The target was a SnoaL-like protein from Bacteroidota.

Target sequence: MSSVEKMIDQYILAWNQTGLESYSLEFEKCWGSNALYSDQYSEHTGVQGIADFADQSLKFAPDRKFSVLEIPECHHTYGRYAWKVETGGKTNVGYDYFEFNAEFKITKLISFFTLPDDYPIEKLG

Starting nanobody, numbered sequentially along the chain: QVQLVESGGGSVQAGGSLRLSCAASGRTSSLVVAAWFRQAPGKERENVAVIILNVGKAYYAESVKGRFTISRDNAKNTVYLQMNSLKPEDTAVYYCAARSVFFMFKIKAEHFQYWGQGTQVTVSS

Backbone model:
Amino acid sequence: MSSVEKMIDQYILAWNQTGLESYSLEFEKCWGSNALYSDQYSEHTGVQGIADFADQSLKFAPDRKFSVLEIPECHHTYGRYAWKVETGGKTNVGYDYFEFNAEFKITKLISFFTLPDDYPIEKLG
Amino acid sequence: QVQLVESGGGSVQAGGSLRLSCAASGRTSSLVVAAWFRQAPGKERENVAVIILNVGKAYYAESVKGRFTISRDNAKNTVYLQMNSLKPEDTAVYYCAARSVFFMFKIKAEHFQYWGQGTQVTVSS
Repeated sequence: MSSVEKMIDQYILAWNQTGLESYSLEFEKCWGSNALYSDQYSEHTGVQGIADFADQSLKFAPDRKFSVLEIPECHHTYGRYAWKVETGGKTNVGYDYFEFNAEFKITKLISFFTLPDDYPIEKLG
Repeated sequence: QVQLVESGGGSVQAGGSLRLSCAASGRTSSLVVAAWFRQAPGKERENVAVIILNVGKAYYAESVKGRFTISRDNAKNTVYLQMNSLKPEDTAVYYCAARSVFFMFKIKAEHFQYWGQGTQVTVSS
């Protein structure tokens, strides 16, 4: 298992924690002190930022479970991979672009998980 | 803390139009999602429209698609619901809702932090 693969596995393991202390502890193992998390809805900076986001978002999906769907592809200090989340009996897929440093800490991660146009509200969770 | 105030409700004949407004005050910069819900007598509250405030992307219930339009004016911290081609079945109390965290597709009523008082819409045949 490559160092990038281990880094992304740790990132997903961190998302599967519960509680702010556990989020902070596990994100710190893979997340740079000033790293940017960004998706089309919000942005969060540093370990505190992403841990707070994970903790607050858990309240809306307490049964959520994240999984990596593929071995990350990377070159130089850039990478991408796909993930899924299972919650409320539904599965959704997302795609992350990430950058990392020589210590294999994520420094930027941009997540993509939008719905198509015309998607009916009734199918949303 | 955020406060939401609806206006624009009233009575109209079938086929008519109404425009609801939802003015937000307080710490509005933290808001990410706004929505309109409605509740007819003896029925559960249902989501009719959702808007992602940062990007303006909107989603609709099938029962109102093509007739209702949700929009926002970020400068006024206001969200609108334009309701056209109204039917007696649209008779309900309409509620504005908002929240500061968006996680995946969790947009049921239980997932919203802030609520307005509701405004009555009555459509007569």

All structures and changes in binding described here were predicted, not measured.

## Variant 1: V55I+F105G+A109L

The starting binder served as the first template. Its V55, in CDR2, grazed target Q40. In CDR3, F105 lay against target N92, L115 and L124, while A109 made no lasting contact. The complex bearing V55I+F105G+A109L was predicted to be much tighter, and this variant became the template.

The binder shifted on the target. I55 met target Q40 and L115, L109 reached target L124, and G105 only brushed the surface. Binder N47 gained a hydrogen bond to target Y119. Removing a bulky ring may have let CDR3 settle differently, but the three contributions could not be separated.

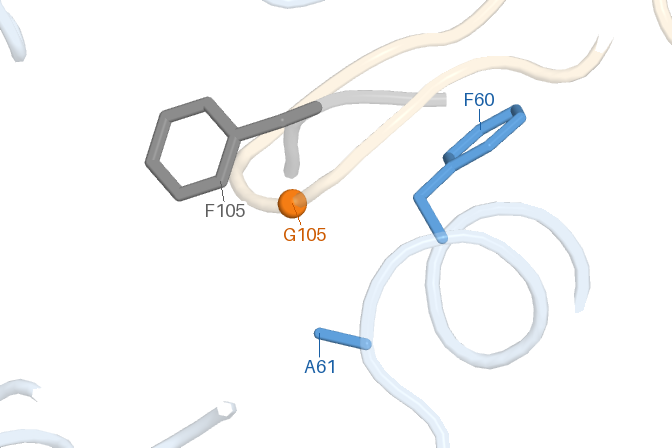
F105G near target F60 and A61, with the old binder laid onto the new pose (old side chain gray, new orange, target blue). Only one of the repeated predictions is pictured each time, with dashes for its possible hydrogen bonds; the text goes by what most predictions agree on, which may be fewer bonds.

## Variant 2: K106E

Binder K106 hydrogen-bonded to the backbones of target F60 and Y119 and rested against target P120 and E122. Swapped into the template, K106E severely impaired predicted binding and was dropped.

E106 lost both bonds and placed its negative charge beside target E122. Binder N47 also parted from target Y119. Repulsion may have contributed, together with the failure of this pose to preserve the surrounding hydrogen bonds.

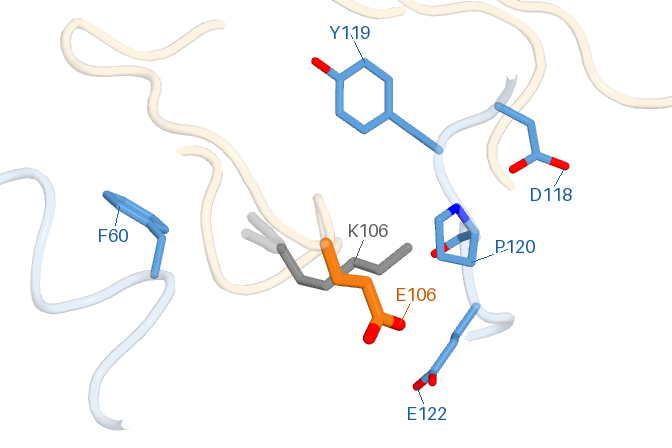
K106E with target F60, Y119, P120 and E122.

## Variant 3: N54S

In CDR2, N54 hydrogen-bonded to the backbone of target Q40 and lay against Q40 and Y41. Adding N54S was expected to make binding much weaker, so asparagine stayed.

Serine kept the hydrogen bond but lost the packing, and neighboring binder I55 left target Q40. The larger amide probably supplied a close fit that the bond alone could not replace.

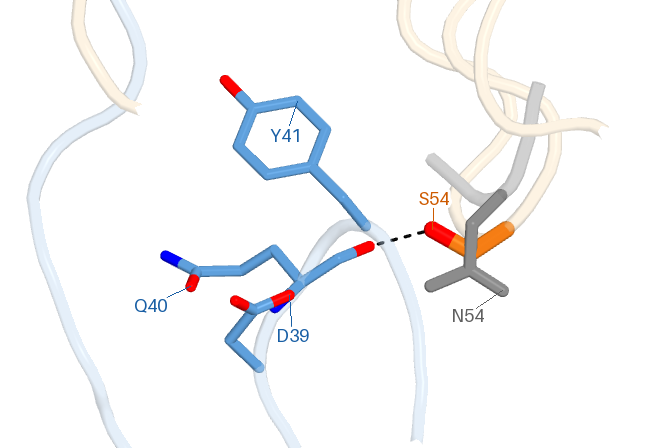
N54S with target D39, Q40 and Y41.

## Variant 4: K108R

Binder K108, in CDR3, rested against target E122. For predicted binding, K108R was detrimental, and the template was unchanged.

Arginine formed a salt bridge with target E122, while binder Y59 lost contact with target D117. These contacts did not clearly explain the decline, but an added charge pair evidently guaranteed no gain.

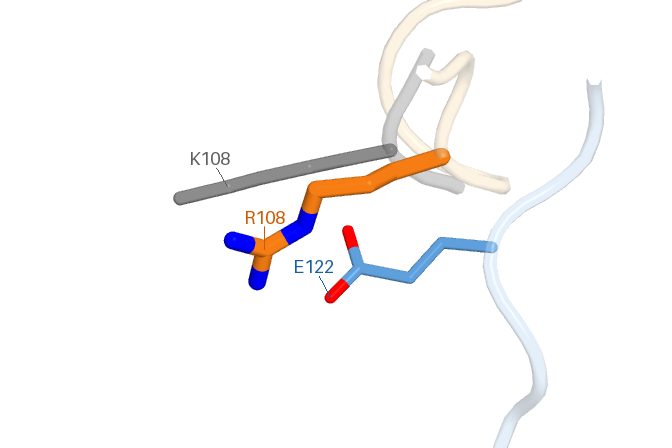
K108R beside target E122.

## Variant 5: V101N+G105P+L109N

Binder V101 sat against target F53, Q56 and S57, G105 skimmed target F60, A61 and P120, and L109 touched target L124. With V101N+G105P+L109N, predicted binding fell far below the template's, and the variant was discarded.

No reliable pose emerged, so the cause remained uncertain. Two hydrophobic side chains had become polar, and proline may have restricted a backbone that needed glycine's freedom.

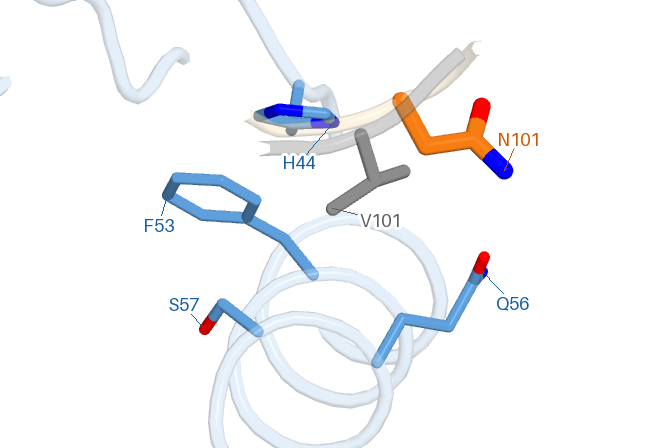
V101N with target F53, Q56 and S57, the variant laid onto the template's pose.

## Variant 6: Y59F+K106L+I107V

Binder Y59 hydrogen-bonded to the backbone of target P116 and lay along target residues 117–120. K106 bonded to target F60 and Y119, while I107 touched target F60 and I121 and paired with the backbone of P120 and E122. The complex bearing Y59F+K106L+I107V was likely far looser than the template's, and the replacements were rejected.

The binder could not be placed with confidence. Losing a hydroxyl, a charge and some hydrophobic bulk together may have loosened its hold on the target loop.

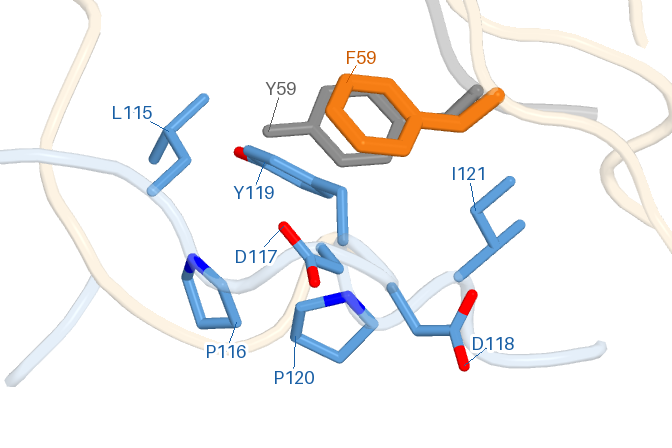
Y59F along target residues 115–121.

## Variant 7: R99L

Binder R99, in CDR3, touched target F60 but lay near the similarly charged target K59. Swapped into the template, R99L boosted predicted binding and was carried forward.

Leucine made no persistent contact itself, although binder V101 gained target F60. Relief of charge repulsion was a plausible reason for the improvement.

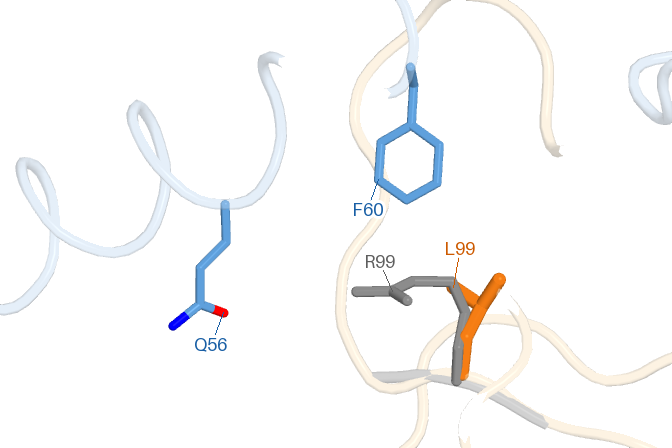
R99L near target Q56 and F60.

## Variant 8: V32I+L109E

Binder V32, in CDR1, touched target Y41, and L109 touched target L124. Adding V32I+L109E was expected to leave binding about the same, and neither replacement was kept.

I32 still met target Y41, whereas E109 only grazed target L124. Either both positions were tolerant or their effects cancelled.

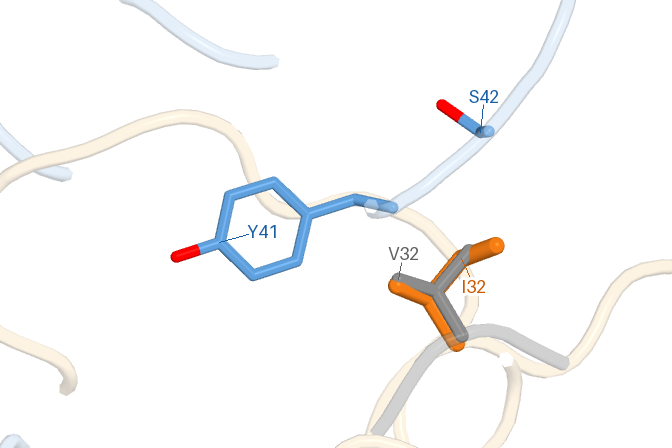
V32I beside target Y41 and S42.

## Variant 9: G105D+I107K

Binder G105 lay lightly against target F60, A61 and P120, and I107 contacted target F60 and I121. For predicted binding, G105D+I107K was strongly detrimental, so the template stood.

No trustworthy pose was obtained. Two new charges in largely nonpolar surroundings may have been costly, since charged groups must shed water on burial.

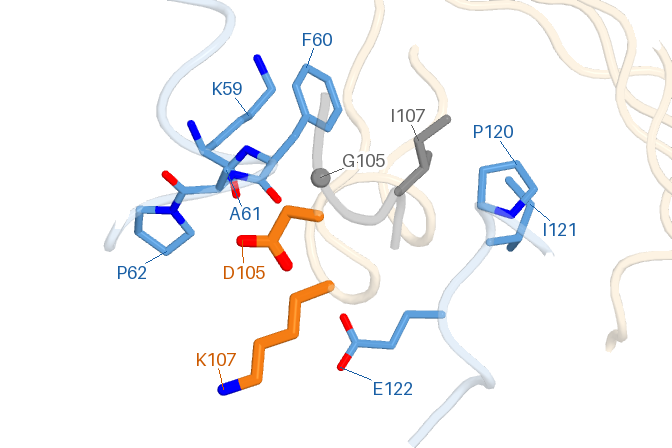
G105D and I107K with target F60, A61, P120 and I121, the variant laid onto the template's pose.

## Variant 10: I52V+G105L+L109R

Binder I52, in CDR2, contacted target Y41, G105 skimmed the surface near target F60, and L109 met target L124. With I52V+G105L+L109R, predicted binding dropped sharply, and the variant was set aside.

V52 retained target Y41, L105 pressed against target A61 and T87, and R109 only brushed the target's C-terminus. The pose shifted, separating binder N47 from target Y119. Bulk at position 105 may have displaced the loop, although that replacement was not tested alone.

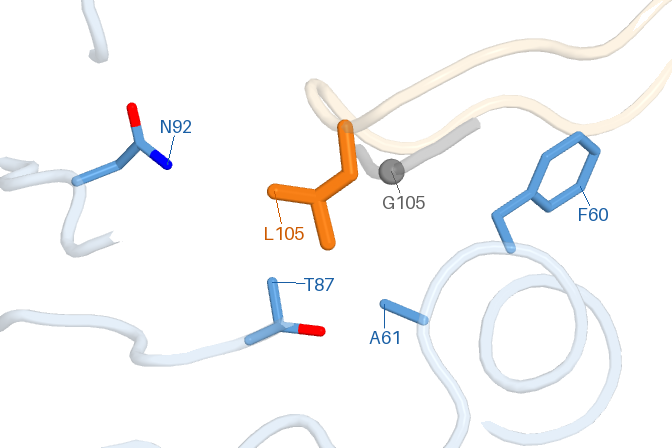
G105L with target F60, A61, T87 and N92.

## Variant 11: I55S+F102S

Binder I55 lay against target Q40 and L115, and F102, in CDR3, touched target Y41 and F60. The complex bearing I55S+F102S was likely much looser, and the template was retained.

S55 had no stable partner, and S102 kept target Y41 but lost F60. Small polar side chains probably could not cover the surfaces that the hydrophobic ones had.

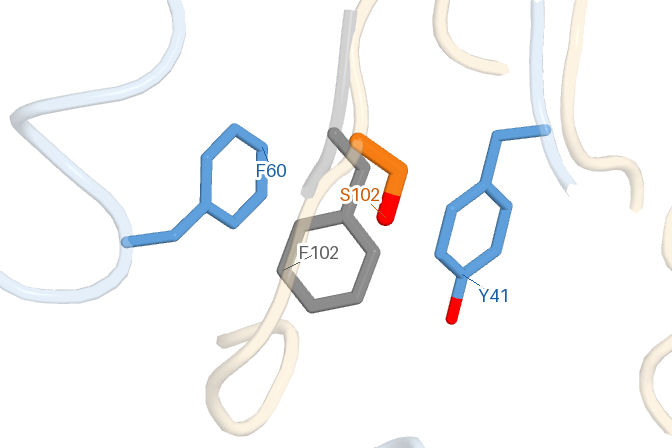
F102S with target Y41 and F60.

## Variant 12: F102Y

Binder F102 bridged the aromatic rings of target Y41 and F60. Swapped into the template, F102Y strengthened predicted binding and was adopted.

Tyrosine preserved both contacts, and neighboring binder F103 gained a backbone hydrogen bond to target Y41. No bond to the new hydroxyl was evident, so the benefit may have come from a small adjustment of the loop.

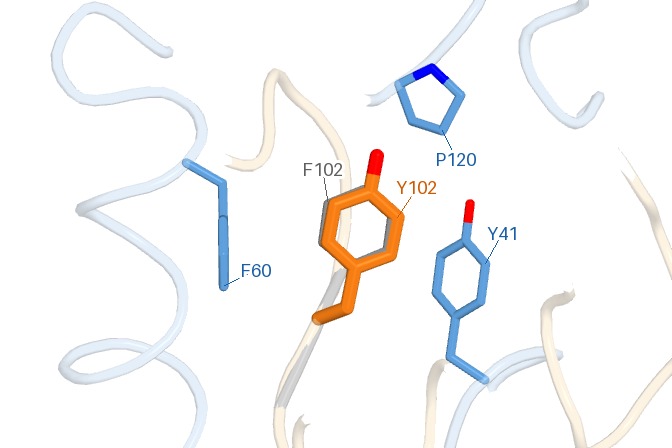
F102Y with target Y41, F60 and P120.

## Variant 13: M104L+K106E

Binder M104 touched target V85, N92 and F113. K106 bonded to the backbones of target F60 and Y119 and by now formed a salt bridge with target D118. Adding M104L+K106E was expected to make binding tighter, and this variant became the template.

L104 kept target N92 and F113 and exchanged V85 for P116. Binder N54 and I55 gained target Y41, and L99 reached target F60. E106 again lay near target E122 but, unlike in variant 2, retained the backbone bond to F60. Better packing may have offset the repulsion. Because the template had also changed since variant 2, leucine alone could not be credited.

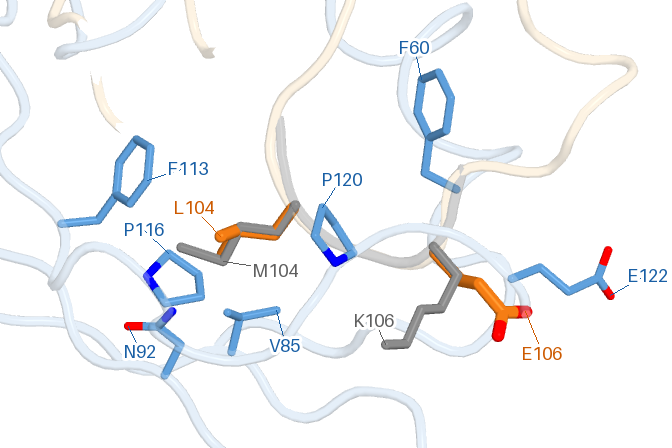
M104L and K106E with target F60, N92, F113, P116 and E122.

## Variant 14: F103S+L104M+I107M

Binder F103 nestled against target F53, F66 and F113, L104 met target N92, F113 and P116, and I107 paired with the backbone of target P120 and E122. For predicted binding, F103S+L104M+I107M was detrimental, and it was not kept.

S103 touched only target F53, while M104 took up F66 and V85 alongside F113. M107 lost target I121 and both backbone bonds, gaining one to target Y119. The missing aromatic ring and the disrupted pairing were both plausible causes.

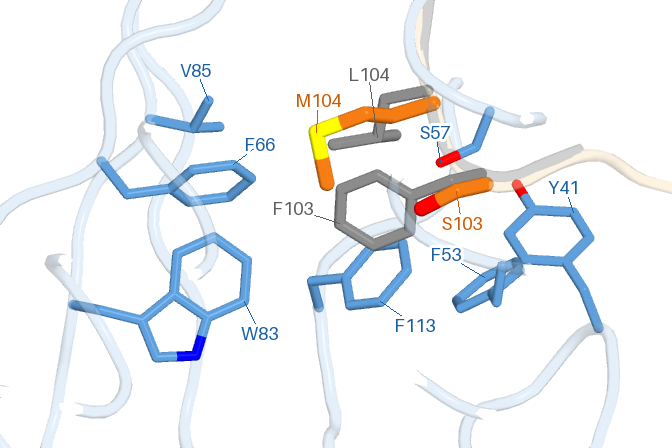
F103S and L104M with target F53, F66, V85 and F113.

## Variant 15: Y59N

Binder Y59 stretched along target residues 116–120 and hydrogen-bonded to the backbone of P116. With Y59N, predicted binding went down relative to the template, so tyrosine stayed.

Asparagine bonded to the backbone of target D118 but packed only against Y119. As at position 54, a hydrogen bond apparently did not compensate for lost surface contact.

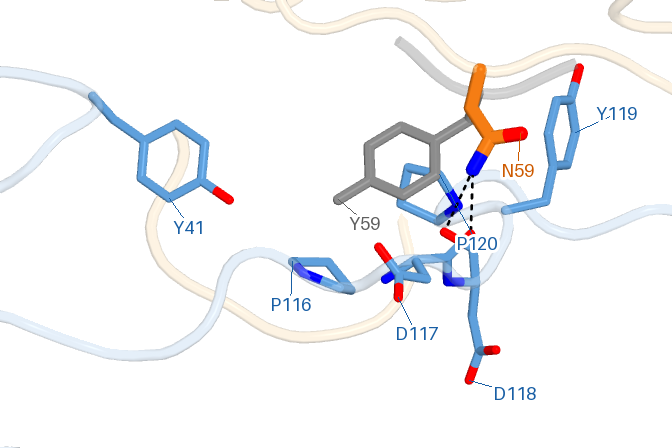
Y59N along target residues 116–120.

## What the predictions favored

The best design was variant 13, which carried V55I+R99L+F102Y+M104L+F105G+K106E+A109L. It had a confidently modelled interface and was predicted to bind far better than the starting nanobody.

Final sequence: QVQLVESGGGSVQAGGSLRLSCAASGRTSSLVVAAWFRQAPGKERENVAVIILNIGKAYYAESVKGRFTISRDNAKNTVYLQMNSLKPEDTAVYYCAALSVYFLGEIKLEHFQYWGQGTQVTVSS

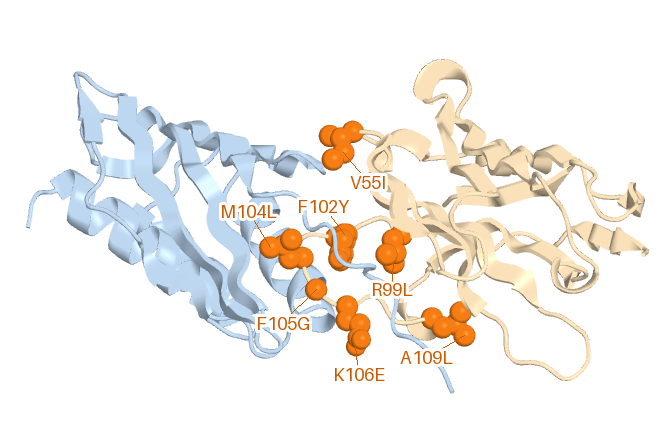
The whole final complex, with the target pale blue, the binder pale orange and side chains that differ from the start as orange spheres.

The predictions favored a hydrophobic CDR3 over the target's aromatic residues: V101 against target F53 and F60, Y102 between Y41 and F60, and F103 and L104 against F113. Binder I107 linked target F60 to I121 and paired with the adjoining backbone, while glycine was the preferred residue at 105. Several of these preferences rested on combined replacements. In CDR2, the predictions favored N54 and a hydrophobic I55 at target Q40 and Y41, and the broad ring and hydroxyl of Y59 along target residues 116–120.

Charge required attention to context. Neutral leucine was preferred to arginine at binder position 99, near target K59, and lysine to arginine at 108, whereas glutamate at 106 appeared in an improved design only with L99, Y102 and L104. The predictions argued against shrinking well-packed side chains to small polar ones, placing bulk or charge at 105, and counting on a single hydrogen bond or salt bridge to replace a close fit.